# Nanobody mutations at a helix-and-loop site on CutA

The site on CutA, a divalent-cation tolerance protein from Thiotrichaceae, posed a mixed chemical problem. Its helices presented small and nonpolar side chains next to a cluster of arginines, so a binder had to cover an oily surface while accommodating positive charge. All structures and binding effects described here were computed, and however plausible, they remain predictions.

Target sequence: MNDTLLVVTTVPEQQIARNLAKAVLAENLAAYISIIPHAASIYKWQQDICETDEYLLLIKTQQSCYSRLQTFIRANRRYKRPNVIALPTTQGLPAYLGWIKESTQA

Starting nanobody sequence: QVQLQESGGGLVQPGGSLRLSCAASGRIGSGDIVSWFRQAPGKEREFVATAIWGYNVTFYADSVQGRFTVSRDNAKNTVYLQMNSLKPEDTAVYYCAIDKLTSSGDEVEYWGQGTQVTVSS

Predicted complex (target, then binder):
Amino acid sequence: MNDTLLVVTTVPEQQIARNLAKAVLAENLAAYISIIPHAASIYKWQQDICETDEYLLLIKTQQSCYSRLQTFIRANRRYKRPNVIALPTTQGLPAYLGWIKESTQA
Amino acid sequence: QVQLQESGGGLVQPGGSLRLSCAASGRIGSGDIVSWFRQAPGKEREFVATAIWGYNVTFYADSVQGRFTVSRDNAKNTVYLQMNSLKPEDTAVYYCAIDKLTSSGDEVEYWGQGTQVTVSS
Repeated sequence: MNDTLLVVTTVPEQQIARNLAKAVLAENLAAYISIIPHAASIYKWQQDICETDEYLLLIKTQQSCYSRLQTFIRANRRYKRPNVIALPTTQGLPAYLGWIKESTQA
Repeated sequence: QVQLQESGGGLVQPGGSLRLSCAASGRIGSGDIVSWFRQAPGKEREFVATAIWGYNVTFYADSVQGRFTVSRDNAKNTVYLQMNSLKPEDTAVYYCAIDKLTSSGDEVEYWGQGTQVTVSS
């Protein structure tokens, strides 16, 4: 059983995404972050259907880093409603999973 | 159960500098988020800068990037906002805020009373 997590969050602007990603990597709280532009986010809020364009971050880290990683996501108060979830992984290329563990600080 | 007291506001000419202080009573733990916000008359309160207690990480609003710097003094339990190259649009009441690591996420948990900064030509 590996401890690798895929953490998913969205932010409204590219510079926010890049600054967050660099800060997280500098603190060894993640091994690798993909930033995907042009995510159409559609959801209900207070009985309304809302739609926004956002940047999706896919963050590869390990379970021991999650609480600190969540703190960095929350600290970027440039967006009002930070969202974040973590997905456990069940399989992965062993060398890649090992690299993620070596690249993050428990 | 953190109480916050801002100070250091005042009147300054464009291009000038001020340093704001936010003294906290009560415990600030590693991972707690300390932020500065400001509110100009007739406008919504807006984000200025943030720091994470116990980490060397700061975030700034685009409008203040390169001009404002957040720092802290752990011994005095105090956060500072150094404001350089001040502009008339920086005129606002400045608030410090703390969001504890244990909070639910998108609402600021503790606010200070605010300190007025006025930049007039």

Residues were numbered sequentially along each chain rather than by an antibody scheme. Every mutation was made in the binder, and each trial was compared with the baseline, the best design up to that point.

## 1. V57G and S103E

In the binder's CDR2 loop, Val57 lay against target Glu27 and Phe72, while Ser103 in CDR3 hydrogen-bonded to target Arg74. Once V57G and S103E were made, the binder was predicted to grip more tightly, and both were carried forward.

Gly57 only grazed Phe72 and Glu103 made no lasting contact, but binder Asn56 now packed against Glu27, and binder Phe59 against Phe72. Removing the valine may have let its neighbors settle closer, although neither mutation was tested alone.

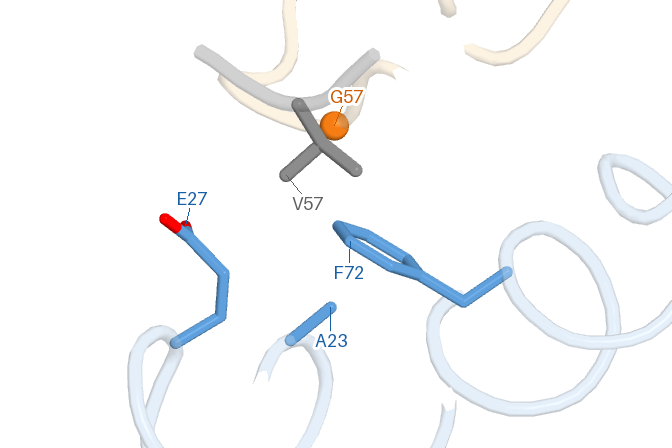
V57G near target Ala23, Glu27 and Phe72, with the old side chain in gray, the new in orange and target residues in blue. In every panel, a dashed line is a polar contact in that particular model; the text counts only contacts that most of the models share.

## 2. I52L and N56S

Both positions lay in CDR2. Ile52 covered target Thr71, Phe72 and Ala75, and Asn56 packed against and hydrogen-bonded to target Glu27. The predicted consequence of I52L with N56S was greatly weakened binding, so the baseline stood.

No reliable pose emerged. Leucine branches differently from isoleucine and serine has less reach than asparagine, so either could have spoiled the fit.

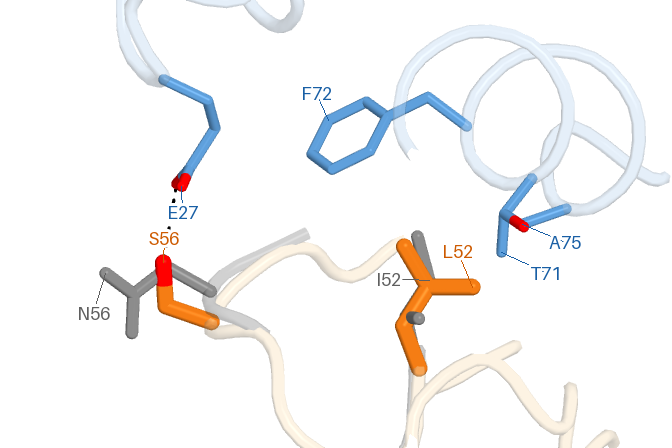
I52L and N56S beside target Glu27, Thr71, Phe72 and Ala75.

## 3. I33L and F59Y

Ile33 in CDR1 rested on target Thr71, Arg74 and Ala75, while Phe59 in CDR2 contacted target Leu20, Ala23, Phe72, Ala75 and Asn76. In this model, I33L with F59Y appeared to leave the binder far worse at binding, and neither was kept.

The variant could not be placed with confidence. A tyrosine hydroxyl may have been costly in largely nonpolar surroundings, but the reshaped side chain at position 33 was also a candidate.

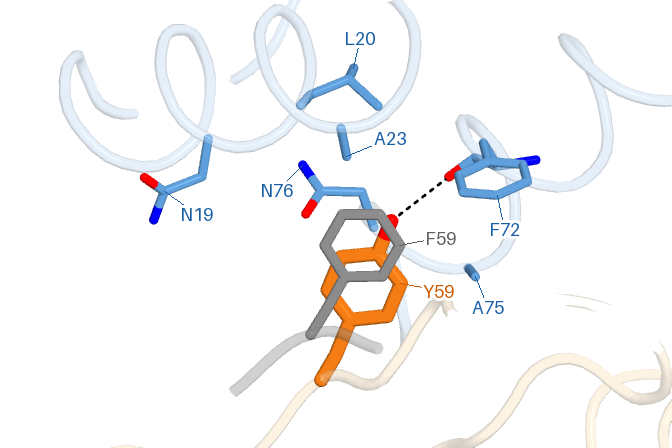
F59Y among target Leu20, Ala23, Phe72, Ala75 and Asn76.

## 4. N56K and D99V

Binder Asn56 hydrogen-bonded to target Glu27, and Asp99 in CDR3 formed a salt bridge with target Arg74. Predicted affinity with N56K and D99V declined steeply, and the pair was discarded.

The binding geometry was uncertain. Valine cannot form a salt bridge, and any attraction between the new lysine and Glu27 apparently did not rescue the pair.

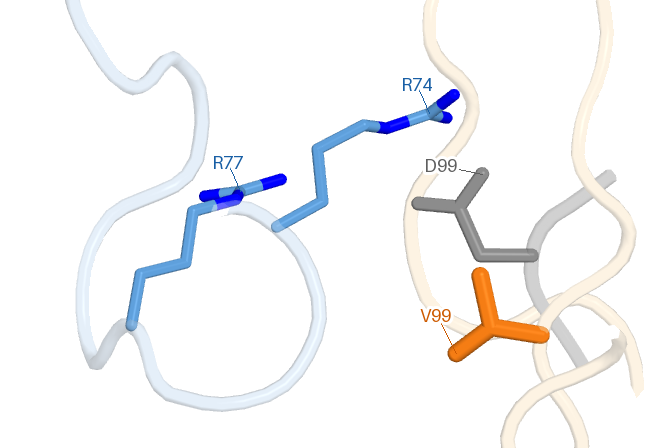
D99V beside target Arg74 and Arg77.

## 5. S30D and G31D

In CDR1, Ser30 had no persistent target contact and Gly31 just brushed target Thr71. Against the baseline, predicted binding with S30D and G31D was stronger, and both joined the design.

Asp30 stayed free, whereas Asp31 hydrogen-bonded to Thr71 and made a backbone hydrogen bond with target Arg74. Binder Asp99 also gained a backbone bond with Arg74, while packing of binder Asn56 on target Glu27 and binder Glu107 on Arg74 was lost. The new bonds and added negative charge plausibly suited this basic surface, though the credit could not be divided.

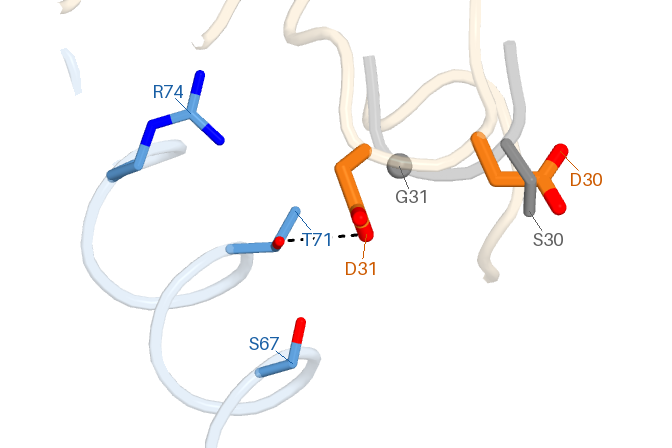
S30D and G31D near target Ser67, Thr71 and Arg74.

## 6. D99E and L101F

In CDR3, Asp99 held target Arg74 through a salt bridge and a backbone hydrogen bond, and Leu101 lightly touched target Gln70 and Arg74. In brief, the prediction for D99E with L101F was much worse, and the baseline was retained.

The pose shifted. Phe101 packed against target Arg74 and Pro82, but Glu99 only skimmed Arg74 and Arg78. Binder Asp106 gained a salt bridge to Arg74 as binder Glu107 lost its own, and binder Phe37 and Tyr55 lost packing. The larger side chains may have displaced a well-fitted arrangement.

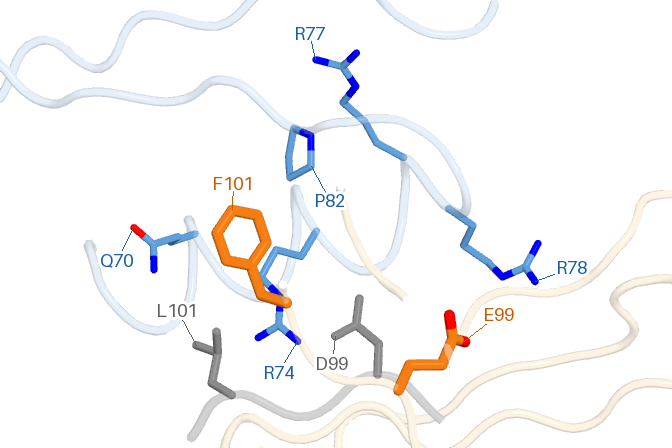
D99E and L101F near target Gln70, Arg74, Arg77, Arg78 and Pro82.

## 7. Y55I and E107L

Tyr55 in CDR2 lay across target Arg68, Thr71 and Phe72, and Glu107 in CDR3 paired with target Arg74. With Y55I and E107L in place, the binder was expected to grip far more loosely, and both were dropped.

No dependable pose was found. The pair removed both a broad aromatic face and a complementary charge, and either loss might have mattered.

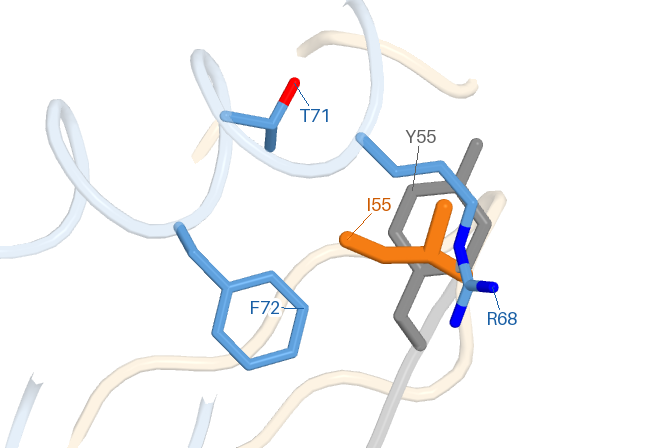
Y55I beside target Arg68, Thr71 and Phe72.

## 8. F59S

The ring of binder Phe59 sat on target Leu20, Ala23 and Ala75. The computed consequence of F59S was weakened binding, so phenylalanine stayed.

Ser59 made only slight contact with target Asn76. Framework residues Phe37 and Phe47 also lost their packing on target Arg77, and framework Asp62 lost its salt bridge to target Arg78. The ring therefore seemed both to cover nonpolar surface and to steady the neighboring interface.

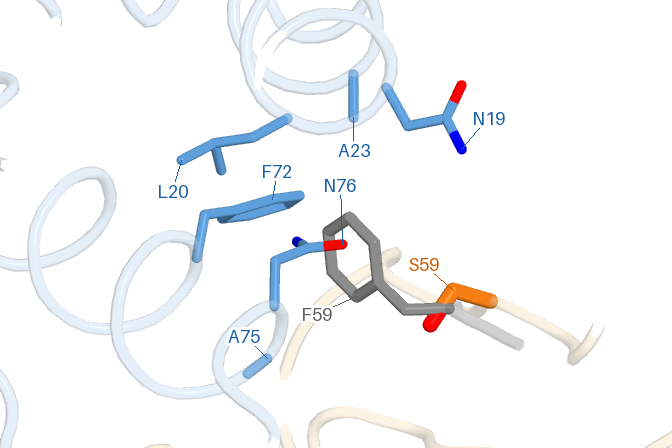
F59S among target Leu20, Ala23, Phe72, Ala75 and Asn76.

## 9. N56L

In this baseline, binder Asn56 made only glancing contact with target Glu27 and Phe72. N56L appeared to leave the modelled binder much worse at binding and was rejected.

Leu56 touched the same residues just as lightly, and binder Asp99 lost its backbone hydrogen bond with target Arg74. These contacts did not explain so large a drop. Asparagine may have supported the loop's shape, which would also fit the serine and lysine variants.

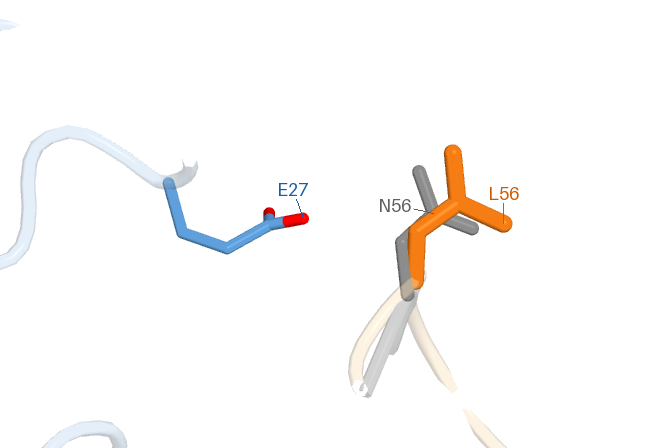
N56L beside target Glu27.

## 10. I33K and G57H

Binder Ile33 packed against target Arg74, Ala75 and Arg77, and binder Gly57 grazed target Phe72. Computed affinity with I33K and G57H fell far below the baseline, and neither was adopted.

No trustworthy pose resulted. Lysine would bring positive charge close to the target's arginines, and histidine could crowd CDR2, but these effects were not separated.

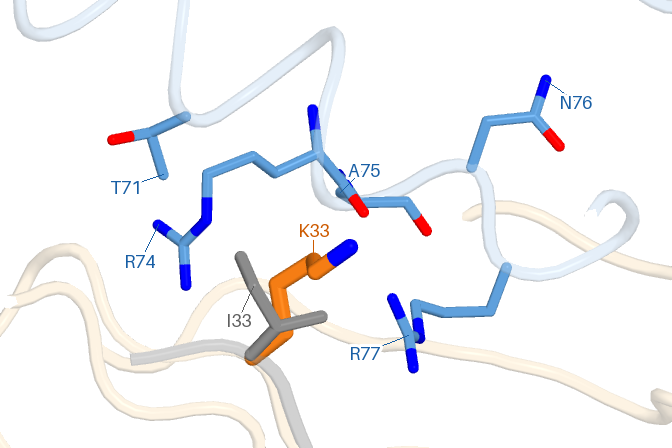
I33K, overlaid on the baseline pose, near target Thr71, Arg74, Ala75 and Arg77.

## 11. I52Y and E109Y

Binder Ile52 lay on target Thr71, Phe72 and Ala75, and Glu109 in CDR3 formed a salt bridge with target Arg77. Relative to the baseline, predicted binding with I52Y and E109Y was far weaker, and the pair was set aside.

The complex had no well-defined arrangement. Tyrosine may have been too bulky at position 52, and at position 109 it removed a charge partner for Arg77.

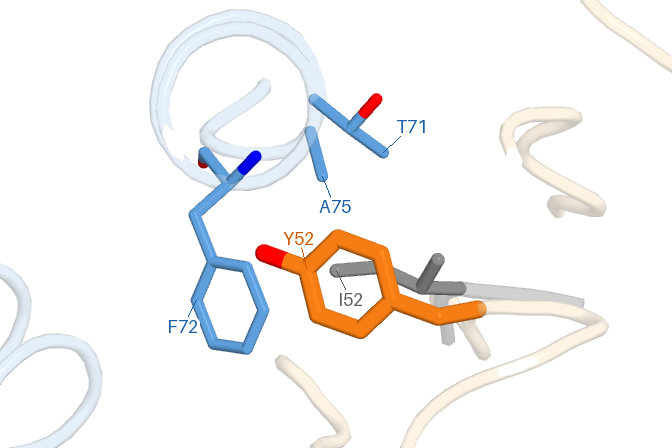
I52Y against target Thr71, Phe72 and Ala75.

## 12. D31R and K100E

Binder Asp31 hydrogen-bonded to target Thr71 and made a backbone bond with target Arg74, which Lys100 in CDR3 scarcely touched. In a word, the prediction for D31R with K100E was worse, and the baseline held.

Arg31 kept the backbone bond but exchanged Thr71 for target Ser67, while Glu100 remained marginal. Binder Phe47 lost its packing on target Arg77, and binder Asp62 its bridge to target Arg78. Positive charge at position 31 may have been unfavorable, though K100E could also have contributed.

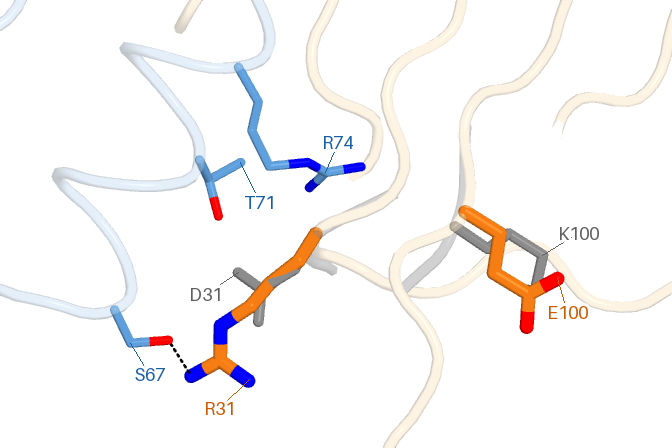
D31R and K100E near target Ser67, Thr71 and Arg74.

## 13. I52V

Binder Ile52 spanned target Thr71, Phe72 and Ala75. After I52V, the predicted grip was far looser, so isoleucine was retained.

Val52 packed only against Thr71. Binder Asp31 and Asp99 lost their backbone bonds with target Arg74, and binder Tyr55 lost its packing on Thr71. Valine is just one carbon smaller, suggesting that isoleucine's full reach helped seat the surrounding loops.

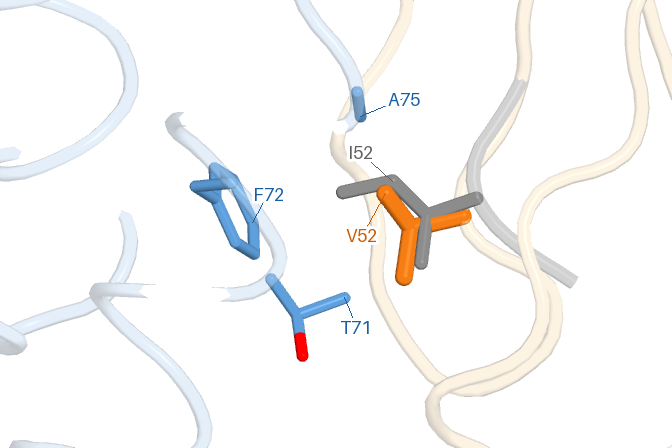
I52V against target Thr71, Phe72 and Ala75.

## 14. G57Y and F59R

In CDR2, Gly57 brushed target Phe72, and Phe59 covered target Leu20, Ala23 and Ala75. The expected consequence of G57Y with F59R was weakened binding, and neither was carried forward.

Tyr57 packed against Ala23 and Phe72, both new residues hydrogen-bonded to target Asn76, and Arg59 also bonded to the Ala75 backbone. The pose moved, however, and despite some new packing elsewhere, binder Asp31 lost its hydrogen bonds and binder Phe37 left target Arg77. The new contacts apparently did not repay those surrendered.

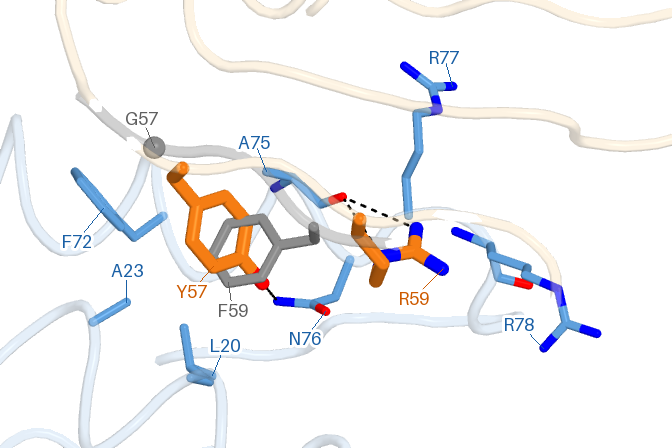
G57Y and F59R near target Leu20, Ala23, Phe72, Ala75 and Asn76.

## 15. D31R and D99E

Binder Asp31 and Asp99 both made backbone bonds with target Arg74. Asp31 also bonded to target Thr71, and Asp99 formed a salt bridge with Arg74. The model indicated that D31R with D99E left the binder worse at binding, so both aspartates remained.

The backbone bonds survived and binder Asn56 regained packing on target Glu27, but Arg31 turned to target Ser67 and Glu99 bridged to target Arg77 instead. The longer side chains may have reached less useful partners, although neither was tested singly.

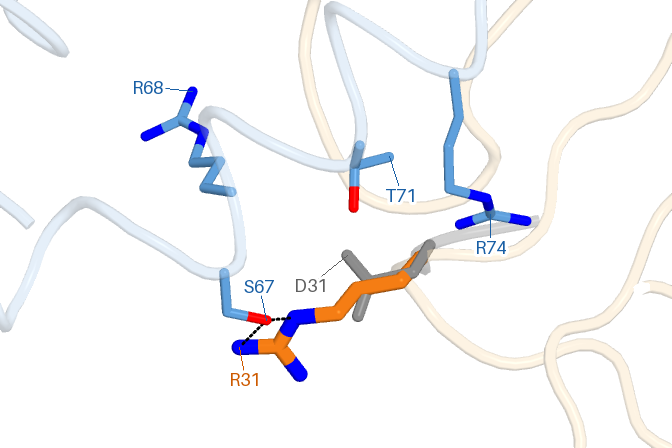
D31R near target Ser67, Arg68, Thr71 and Arg74.

## 16. G29R

Gly29 in CDR1 had no sustained contact with the target. Predicted affinity with G29R improved on the baseline, and the mutation was carried forward.

Arg29 made no lasting contact either, and binder Asp31 lost its hydrogen bond to target Thr71, so the contacts did not explain the gain. Replacing a flexible glycine might have restrained the loop.

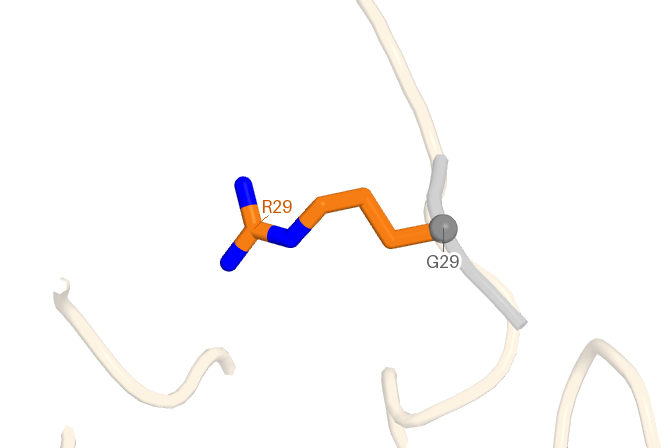
G29R, with no target residue near enough to be drawn.

## 17. I52L

Binder Ile52 still packed against target Thr71, Phe72 and Ala75. Compared with the new baseline, predicted binding with I52L alone was far weaker, and it was not kept.

Leu52 retained Phe72 and Ala75 but lost Thr71, as did binder Asp31. Because leucine matches isoleucine in size, the position of the branch appeared to matter. This mutation may also have been enough to cause the decline in trial 2.

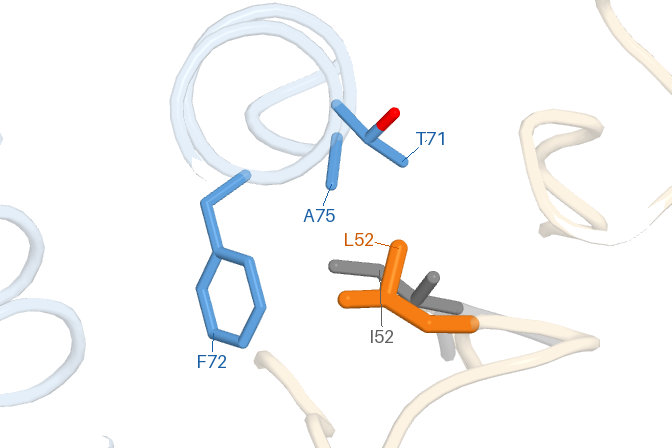
I52L against target Thr71, Phe72 and Ala75.

## 18. I52N

I52N put a polar amide where binder Ile52 met target Thr71, Phe72 and Ala75. The prediction, in short, was much worse, and the baseline was unchanged.

Asn52 merely skimmed those residues, and binder Tyr55 lost its packing on Phe72. Binder Ile33 gained contact with Thr71 and binder Thr50 hydrogen-bonded to the Ala75 backbone, but these apparently could not replace a close nonpolar fit.

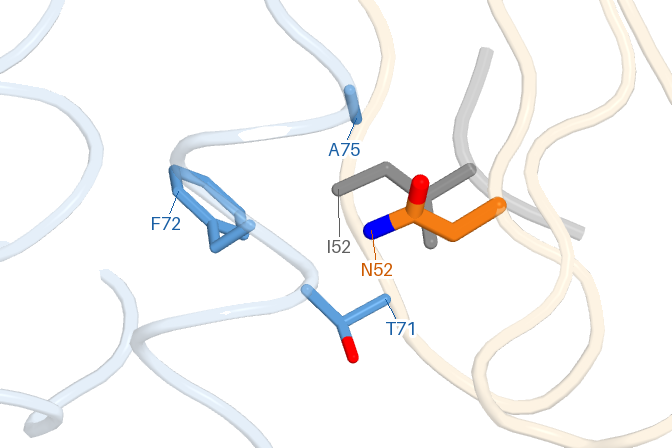
I52N against target Thr71, Phe72 and Ala75.

## 19. D31R and F59I

Binder Asp31 packed against target Thr71 and made a backbone bond with target Arg74, while binder Phe59 covered target Leu20, Ala23, Phe72 and Ala75. Once D31R and F59I were made, the predicted grip was far looser, and both were rejected.

No convincing pose was obtained. Isoleucine may have lacked the ring's reach and flat shape, but D31R had also appeared in other weakened variants, so the cause remained unresolved.

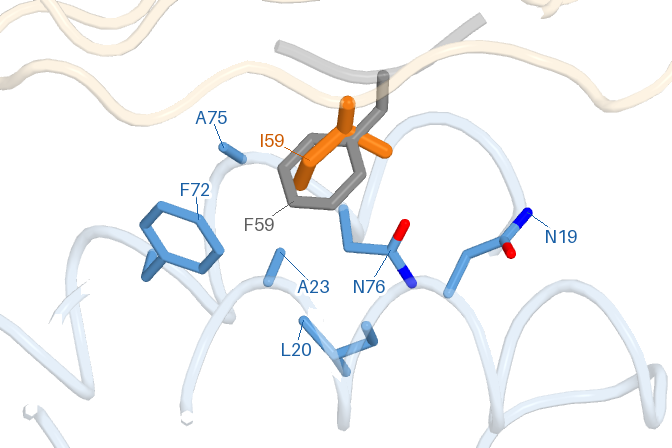
F59I among target Leu20, Ala23, Phe72, Ala75 and Asn76.

## The best design and the target's preferences

The best design came from trial 16 and carried G29R, S30D, G31D, V57G and S103E. It was predicted to bind far better than the starting nanobody, with moderate confidence in its interface.

Final nanobody sequence: QVQLQESGGGLVQPGGSLRLSCAASGRIRDDDIVSWFRQAPGKEREFVATAIWGYNGTFYADSVQGRFTVSRDNAKNTVYLQMNSLKPEDTAVYYCAIDKLTESGDEVEYWGQGTQVTVSS

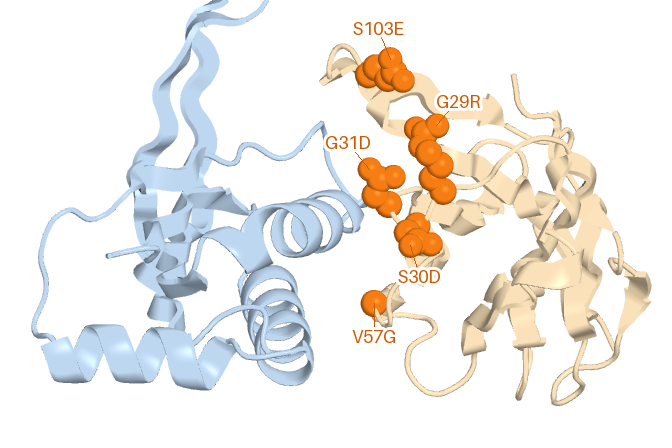
The whole final complex, with the target in pale blue, the binder in pale orange and side chains differing from the start as orange spheres.

The predictions favored close nonpolar packing over target Leu20, Ala23, Thr71, Phe72 and Ala75. Binder position 52 favored isoleucine over shorter, differently branched or polar side chains, and position 59 favored phenylalanine. Binder Ile33 and Tyr55 extended this surface, though they were changed only in pairs. Asn56 was preferred despite its sparse contacts, and glycine at position 57 accompanied every improvement.

Around target Arg74, Arg77 and Arg78, the favored design supplied acidic partners through binder Asp62, Asp99, Glu107 and Glu109, with Asp31 making a backbone bond to Arg74 and Phe37 and Phe47 packing against the arginine cluster. The predictions argued against reshaping the nonpolar core and, on evidence from paired mutations, against removing or lengthening the CDR3 acids that met those arginines or placing positive charge at binder positions 31, 33 or 59. They favored changes at the edge of the interface that left its central packing intact.